The target is a corrinoid adenosyltransferase from Verrucomicrobiota.

Target sequence: MSISTRRGDEGMTDLMFGRRVPKTHPRMATLGAVDELNAALGVVRAGEVPEELREWVDGVQSRLVGLMGVIATHEEDHAKYQEKGYQGITGEDVSWLDDLVQELEQERRNRFRGWSRPGKAGALSGVQLDVARTIGRRAELCSWSVEDEALSVARQFLNRLSDVLWLLAREGEKQG

Starting nanobody, numbered sequentially along the chain: EVQLVESGGGLVQAGGSLRLSCVASGITVRNGFLAWYRQPPGNERDWVATILGTSPSVADSVKGRFTVSRDNAKNTLYLQMNSLEPEDTATYYCWDKLREIWGQGTLVTVSS

Structure prediction before any mutation:
């Protein structure tokens, strides 16, 4: 296709609203890492897991959609993003993660009791969630390469998600 | 692998309507970051519409005339084009932002 060849020759891609940026723009690396995280969570959700665990993972994936939208929006376009009413990522999403931490630690008794080697319990969903956790950590690190203060909540969400995925992995180990 | 297949293009008179479809495989449109672009003859590609999850947006030049939507059960993205004008004549492409994959395109010709 001439478009693909021409775009490859220029090394350019698009963000939201057709805004052209270099393929090397740090938002692209960050979007790629979040996409990988989402795929890893999809592997968990596709497996044989308790319905409640599946719903929690789906809740994370649903929120990653708005997070990707914010990351894909150039700093000059945030007003347009808000005007169009796109789903974003807010403090309420971070609070949802905090509520989940409380549930997993207090009601499900998943508390830190020392370091645990991934895979020790032999439960597939736990191992898969530990994989997702490490990918999420890389996505958070990538997000810091984007110089845009509008991403502050997105970075906070990704940071908090590391704890949530650790706890979800421990919860997944209980099925095995 | 990701594949995007457009359909629904054709010849239509000014004022008419068409609905374009983009069937995705290898990804789900539910969580997709998908867009419609068009390339008029002899011109550069223009952004037309984006859907991010459930949130659609269209370019100002087609606002009020074009609508982007999805059908998760069919894993399909749609572009509803109403009140077509000769200036809308172009090859329309579906694009996956995250994987930078283009479909083959579907030609829309609007006759005066």
């Amino acid at each position: 296709m001439s478009i693909s060849t021409r775009r490859g020759d220029e090394g350019m891609t698009d963000l939201m609203f057709g805004r052209r940026v270099p393929k090397t723009h740090p938002r692209m690396a960050t979007l790629g890492a979040v996409d990988e995280l989402n795929a890893a969570l999809g592997v968990v959700r596709a497996g044989e897991v308790p319905e409640e665990l599946r719903e929690w993972v789906d809740g994370v994936q649903s929120r990653l959609v708005g997070l990707m939208g914010v990351i894909a929006t150039h700093e000059e376009d945030h007003a347009k993003y808000q005007e169009k009413g796109y789903q974003g990522i807010t403090g309420e999403d971070v609070s949802w993660l905090d509520d989940l931490v409380q549930e997993l630690e207090q009601e499900r008794r998943n508390r830190f009791r020392g370091w645990s080697r991934p895979g020790k319990a032999g439960a597939l969903s736990g191992v898969q969630l530990d994989v997702a956790r490490t990918i999420g950590r890389r996505a958070e690190l990538c997000s810091w390469s984007v110089e845009d203060e509008a991403l502050s909540v997105a970075r906070q969400f990704l940071n908090r998600l590391s704890d949530v995925l650790w706890l979800l992995a421990r919860e997944g180990e209980k099925q095995g | 692998e990701v594949q995007l297949v457009e359909s629904g293009g054709g010849l239509v008179q000014a004022g008419g309507s068409l609905r374009l479809s983009c069937v995705a495989s290898g990804i789900t449109v539910r969580n997709g970051f998908l867009a419609w672009y068009r390339q008029p003859p002899g011109n550069e590609r223009d952004w037309v519409a984006t859907i991010l999850g459930t949130s659609p947006s269209v370019a100002d030049s087609v606002k009020g005339r074009f609508t982007v939507s999805r059908d998760n059960a069919k894993n399909t993205l749609y572009l509803q084009m109403n009140s077509l004008e000769p200036e809308d004549t172009a090859t329309y492409y579906c694009w996956d932002k995250l994987r930078e994959i283009w479909g083959q395109g579907t030609l829309v010709t609007v006759s005066s």

All structures and changes in binding described here were predicted by computer, and none was measured in an experiment.

## Candidate 1: K97V

The swap K97V, in the binder's CDR3, was predicted to stabilize the complex relative to the starting design. K97 had hydrogen-bonded to target T13 and the backbone of D14, and had rested against D14 and M28. The shorter valine only grazed these residues.

The binder also shifted. Its F33 moved from target M16 to L15, its L52 left V65 for M16 and M68, and its Y37 stopped packing against D14. The gain may have come from this new seating, or from no longer having to strip water from a charged lysine. This candidate became the running best.

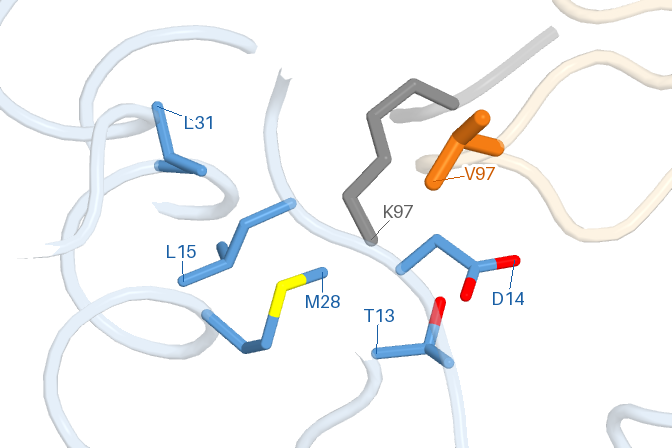
K97V beside target T13, D14 and M28, with the old side chain in gray, the new one in orange and target residues in blue. Here and below, any dashes link polar atoms that lie close in one sampled model; the discussion ignores those that don't recur across predictions.

## Candidate 2: L98D

With L98D in CDR3, predicted affinity was far lower than for the running best. The leucine had lain against L31 and D35 on a target helix, whereas the aspartate variant could not be placed reliably. The swap removed a hydrophobic partner for L31 and would have brought a negative charge close to D35, both plausible costs. L98 was kept.

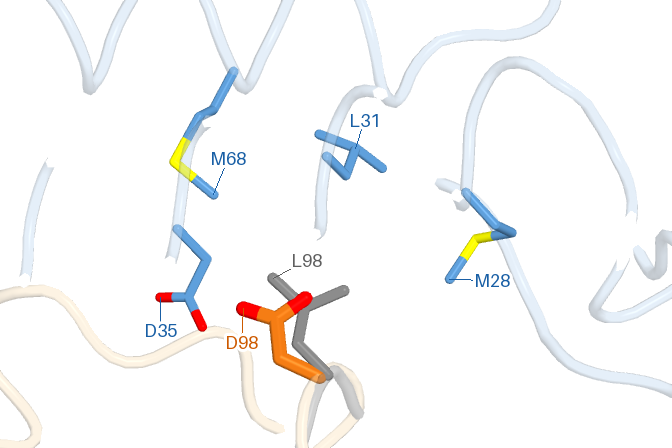
L98D laid onto the earlier design's pose, with target M28, L31, D35 and M68.

## Candidate 3: S55R

The CDR2 swap S55R ranked worse and was dropped. Serine had touched only target Y86. Arginine kept that contact, reached V65, and formed hydrogen bonds to Y81 and the backbone of Q87.

Those added contacts did not make a better design. One possible reason is that partly burying a charge among aromatic and aliphatic side chains cost more than the hydrogen bonds returned.

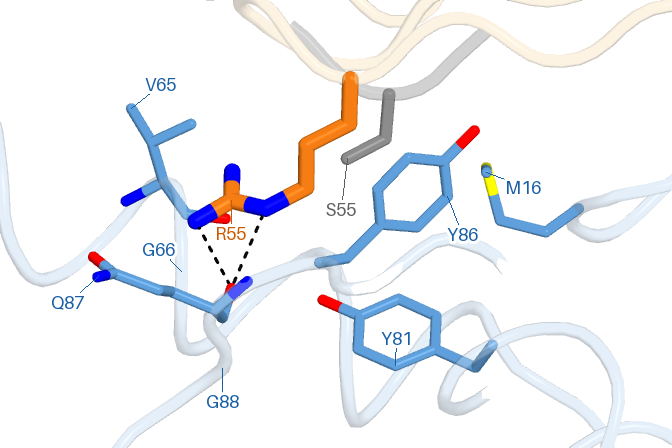
S55R among target V65, Y81, Y86 and Q87.

## Candidate 4: R99G

R99G, in CDR3, was expected to hurt binding. The arginine had formed a salt bridge with target D35, and with glycine in its place the binder's position became uncertain. Glycine both removes a side chain and loosens the backbone, so this candidate could not separate the loss of a charge pair from the cost of a floppier loop. The running best stood.

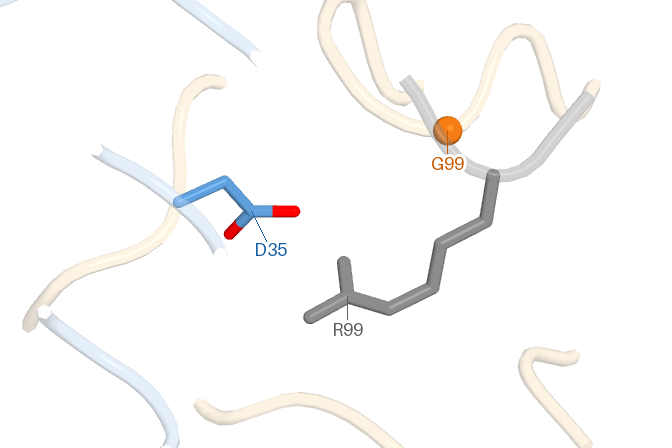
R99G next to target D35.

## Candidate 5: R99N

At the same position, R99N was predicted to be neutral. Asparagine gave up the salt bridge to target D35 and made no consistent contact in its place. This suggested that the bridge was dispensable, as can happen when water competes well for both charges. With no gain from the swap, arginine stayed.

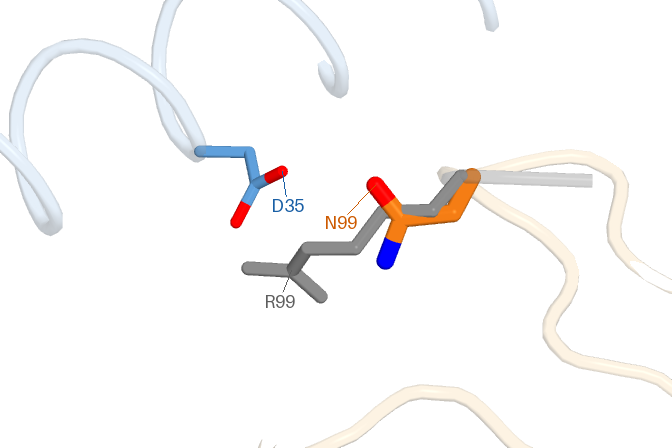
R99N alongside target D35.

## Candidate 6: L98Y

The CDR3 swap L98Y was predicted to be strongly deleterious and was set aside. Where leucine had fitted against target L31 and D35, tyrosine yielded no trustworthy arrangement of the complex. Its rigid ring and hydroxyl may have been too bulky or too polar for the space. Together with L98D, this pointed to a preference for a moderately sized aliphatic side chain.

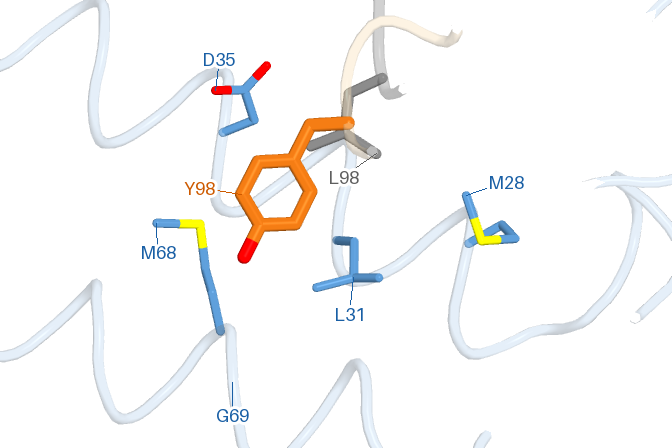
L98Y with target M28, L31, D35 and M68.

## Candidate 7: R99Q

Predicted affinity was lower with R99Q, so the running best was unchanged. Glutamine could not reproduce arginine's salt bridge to target D35, and the binding geometry was left unresolved. Loss of charge alone was a poor explanation, because the equally uncharged asparagine had been tolerated. The contacts did not reveal why the two amides differed.

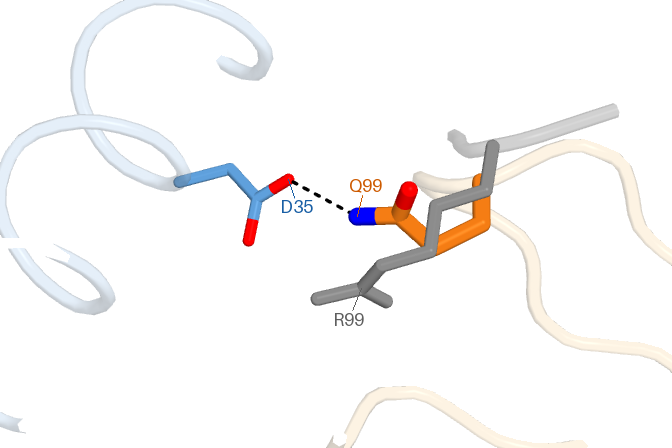
R99Q near target D35.

## Candidate 8: S55D

S55D, in CDR2, was predicted to destabilize the complex severely. Serine had sat against target Y86, but no dependable placement emerged for the variant. Aspartate holds its charge close to the backbone, with little freedom to reach water, which probably suited this aromatic neighborhood badly. Charges of both signs had now fared worse than serine, and the swap was discarded.

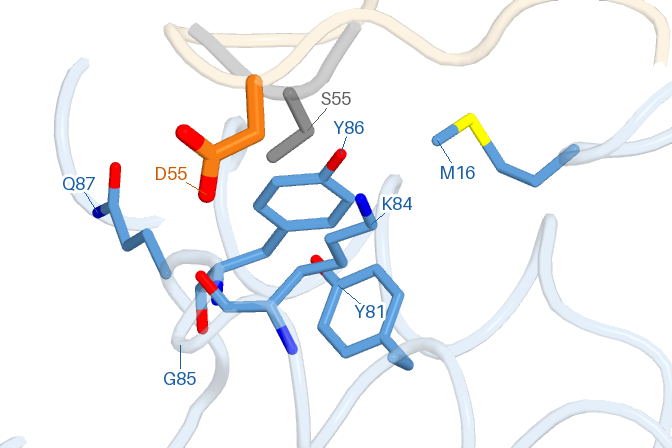
S55D laid onto the earlier design's pose, with target M16, Y81, K84 and Y86.

## Candidate 9: E100K

The charge reversal E100K, in CDR3, ranked far worse than the running best. E100 had leaned against target K23 and formed a salt bridge with it. The lysine variant had no clear binding mode, most simply explained by an attractive pair having become two neighboring positive charges. Glutamate was retained.

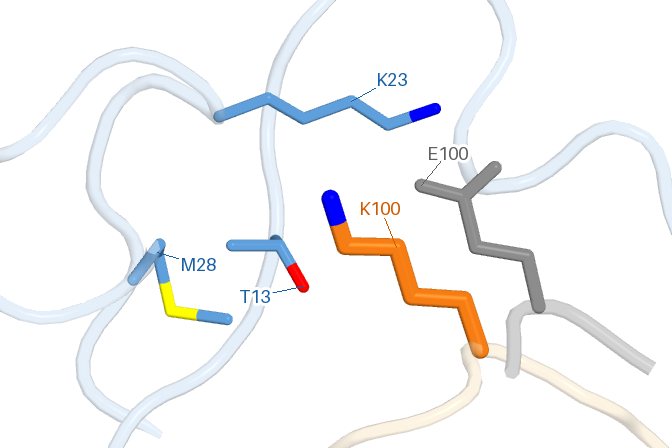
E100K with target T13, K23 and M28.

## Candidate 10: R99K

R99K left predicted affinity about the same. Lysine preserved the salt bridge to target D35, and binder W102 picked up a contact with target T5 to no evident benefit. Either long, positive side chain seemed able to serve at this CDR3 position, and the running best kept its arginine.

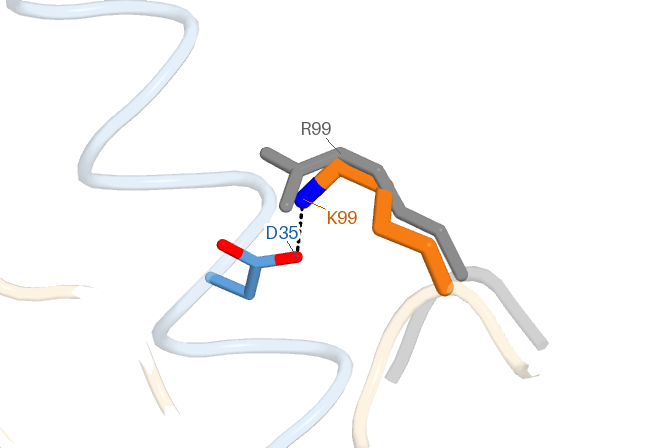
R99K beside target D35.

## Candidate 11: S57K

In CDR2, S57K was expected to hurt, and it was not carried forward. In the running best the small serine nestled against target F17, while the lysine variant could not be positioned with confidence. A long, charged side chain may have been hard to accommodate beside the phenylalanine, although one swap could not distinguish size from charge.

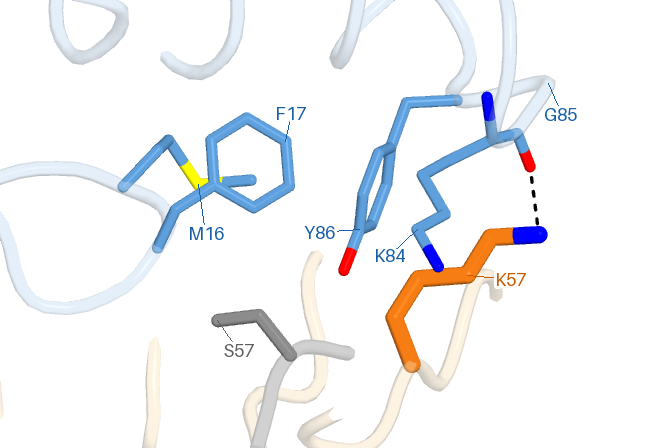
S57K with target M16, F17, K84 and Y86.

## Candidate 12: N31P

The CDR1 swap N31P was predicted to be deleterious. Asparagine had touched target V65, whereas proline found no lasting partner, and the binder moved. Its F33 traded target L15 for M16 and M68, and its L52 traded M16 and M68 for Y81.

Proline restricts the backbone and lacks an amide hydrogen, so it may have reshaped the loop and disturbed the packing nearby. N31 remained.

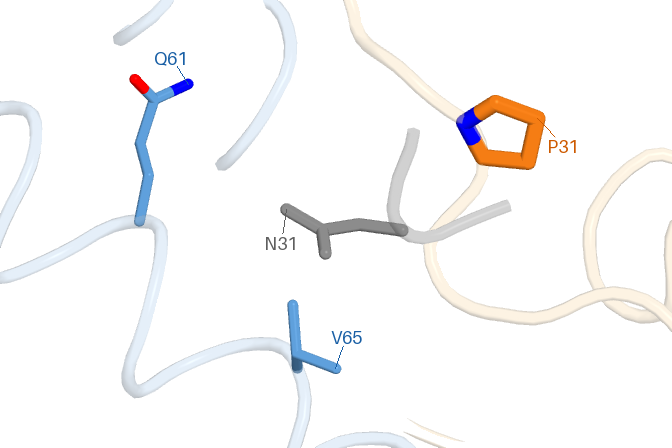
N31P near target Q61 and V65.

## Candidate 13: L52M

L52M, in CDR2, ranked worse and was rejected. Leucine had contacted target M16, M68 and G69. Methionine kept G69 but otherwise turned to Y81 and Y86.

The binder settled differently as well. Its F33 moved from target L15 to M16, its T50 reached M16, its P56 lost its packing against Y86, and its S57 left F17 for a backbone hydrogen bond to Y86. Since both side chains are hydrophobic, leucine's branched shape was the likelier source of its advantage.

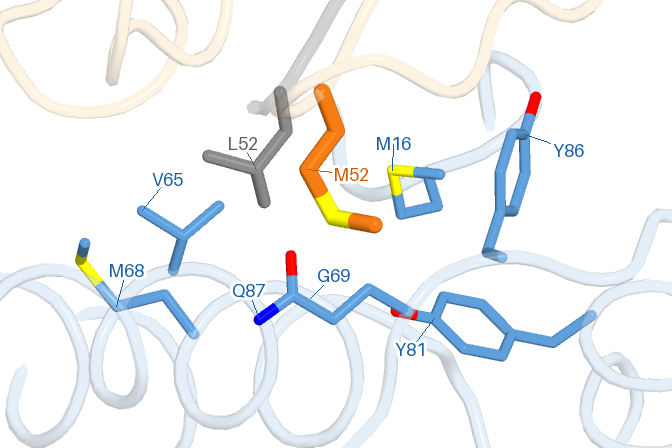
L52M among target M16, M68, G69, Y81 and Y86.

## Candidate 14: S55M

Predicted affinity was higher with S55M, which joined K97V in the running best. Serine had reached only target Y86, but methionine extended from CDR2 to V65, G69 and Y81 too.

Its flexible, sulfur-containing side chain suits aromatic rings and can lie close to a helix where glycine leaves room. Arginine had reached much the same patch and ranked worse, so the benefit probably came from covering it without bringing a charge.

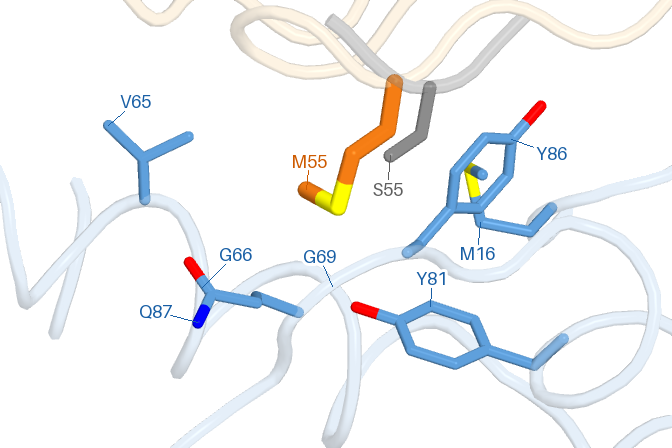
S55M among target V65, G69, Y81 and Y86.

## Candidate 15: P56I

The neighboring swap P56I was predicted to be beneficial and entered the running best. Proline had both packed against target Y86 and made a backbone hydrogen bond to it, and isoleucine kept only the bond. Elsewhere, binder T50 and M55 gained contacts with target M16, while binder L98 lost touch with target L31.

The gain therefore looked indirect. Removing proline's constraint may have let CDR2 settle more closely around M16.

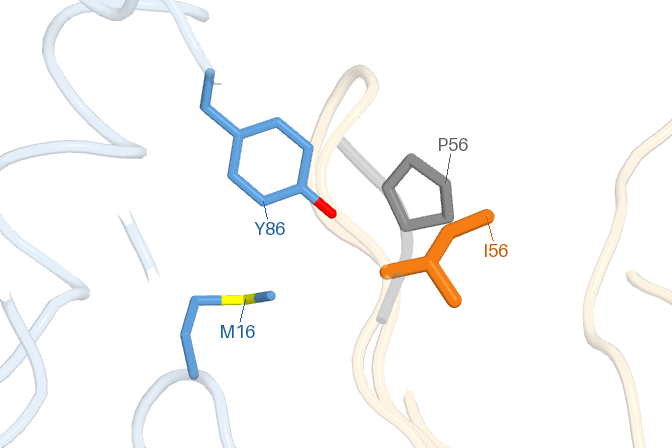
P56I with target M16 and Y86.

## Candidate 16: I56M

I56M ranked about level with the running best. Methionine made the same backbone hydrogen bond to target Y86 as isoleucine and added nothing further. This fitted the idea that binder position 56 worked mainly through its main chain, with little to choose between these two side chains. Isoleucine stayed.

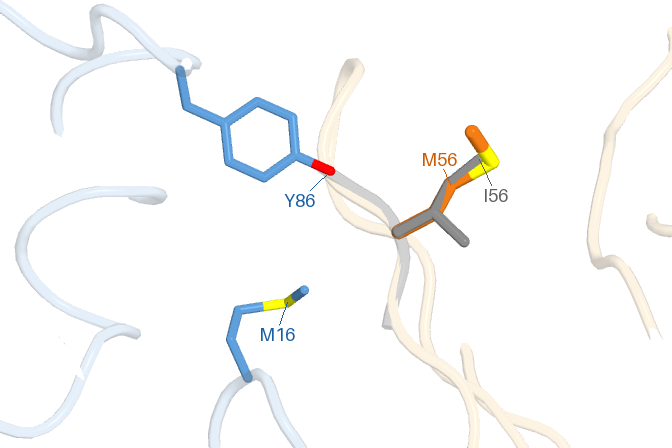
I56M beside target M16 and Y86.

## Candidate 17: M55S

The reversion M55S was predicted to destabilize the complex. Methionine had spanned target M16, G69, Y81 and Y86, and serine held on to Y86 alone. The result indicated that the larger side chain still contributed after P56I, probably through its broad nonpolar contact, and M55 was kept.

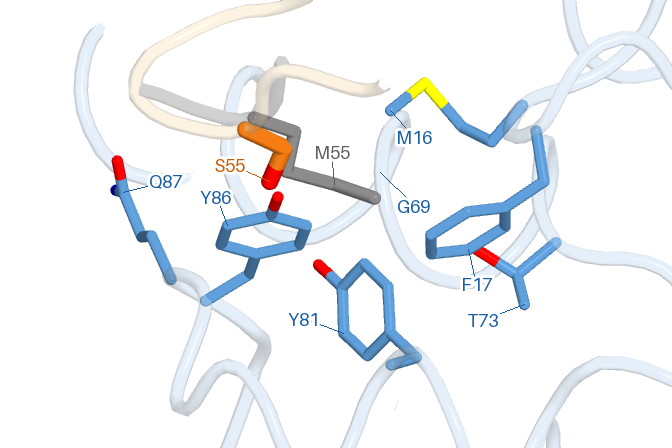
M55S with target M16, G69, Y81 and Y86.

## Candidate 18: T54S

T54S, in CDR2, was expected neither to help nor to hurt. Threonine and serine both merely brushed target Y86, so the methyl group that distinguishes them appeared to matter little. The swap was not adopted.

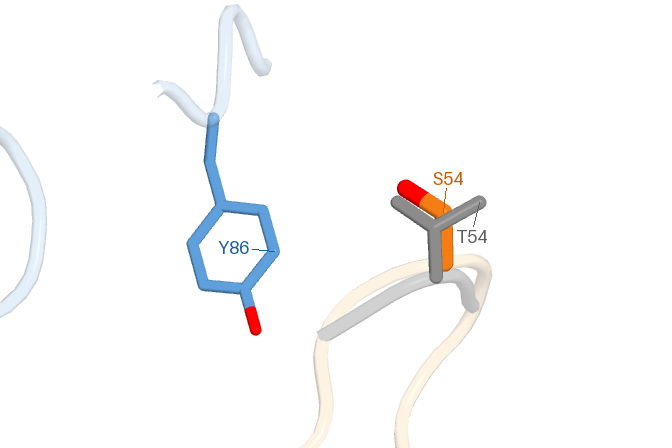
T54S near target Y86.

## The resulting design

The best design overall was candidate 15, carrying K97V, S55M and P56I. It ranked far better than the starting nanobody, although its interface was predicted with only moderate confidence.

Final sequence: EVQLVESGGGLVQAGGSLRLSCVASGITVRNGFLAWYRQPPGNERDWVATILGTMISVADSVKGRFTVSRDNAKNTLYLQMNSLEPEDTATYYCWDVLREIWGQGTLVTVSS

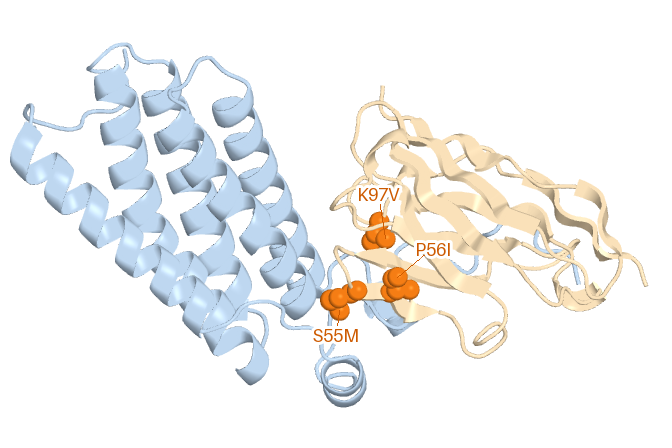
The whole final complex, with the target in pale blue, the binder in pale orange and the side chains changed by K97V, S55M and P56I as orange spheres.

## What this target wants from a binder

The predictions favored uncharged, mostly hydrophobic coverage of the target's L15 to G18 strand and the surface formed by M68, G69, A72, Y81 and Y86. In CDR2, that meant a branched leucine at 52, a long nonpolar methionine at 55 and a small serine at 57, which in the final design touched target F17 and hydrogen-bonded to its backbone. Position 56 supplied a backbone hydrogen bond to target Y86 and accepted isoleucine or methionine, while N31 in CDR1 rested on target V65. Binder F33, W47 and T50 added packing and Y37 hydrogen-bonded to target D14, but these were never varied.

In CDR3, the predictions favored valine over lysine at 97, leucine at 98 beside target D35, and a negative glutamate at 100 opposite target K23. Position 99 did equally well with arginine or lysine paired to D35, or with asparagine and no pairing.

The swaps predicted to cost most were aspartate at 55 or 98, tyrosine at 98 and lysine at 100. The predictions also argued against proline at 31, methionine at 52, a positive charge at 55 or 57, and glycine or glutamine at 99.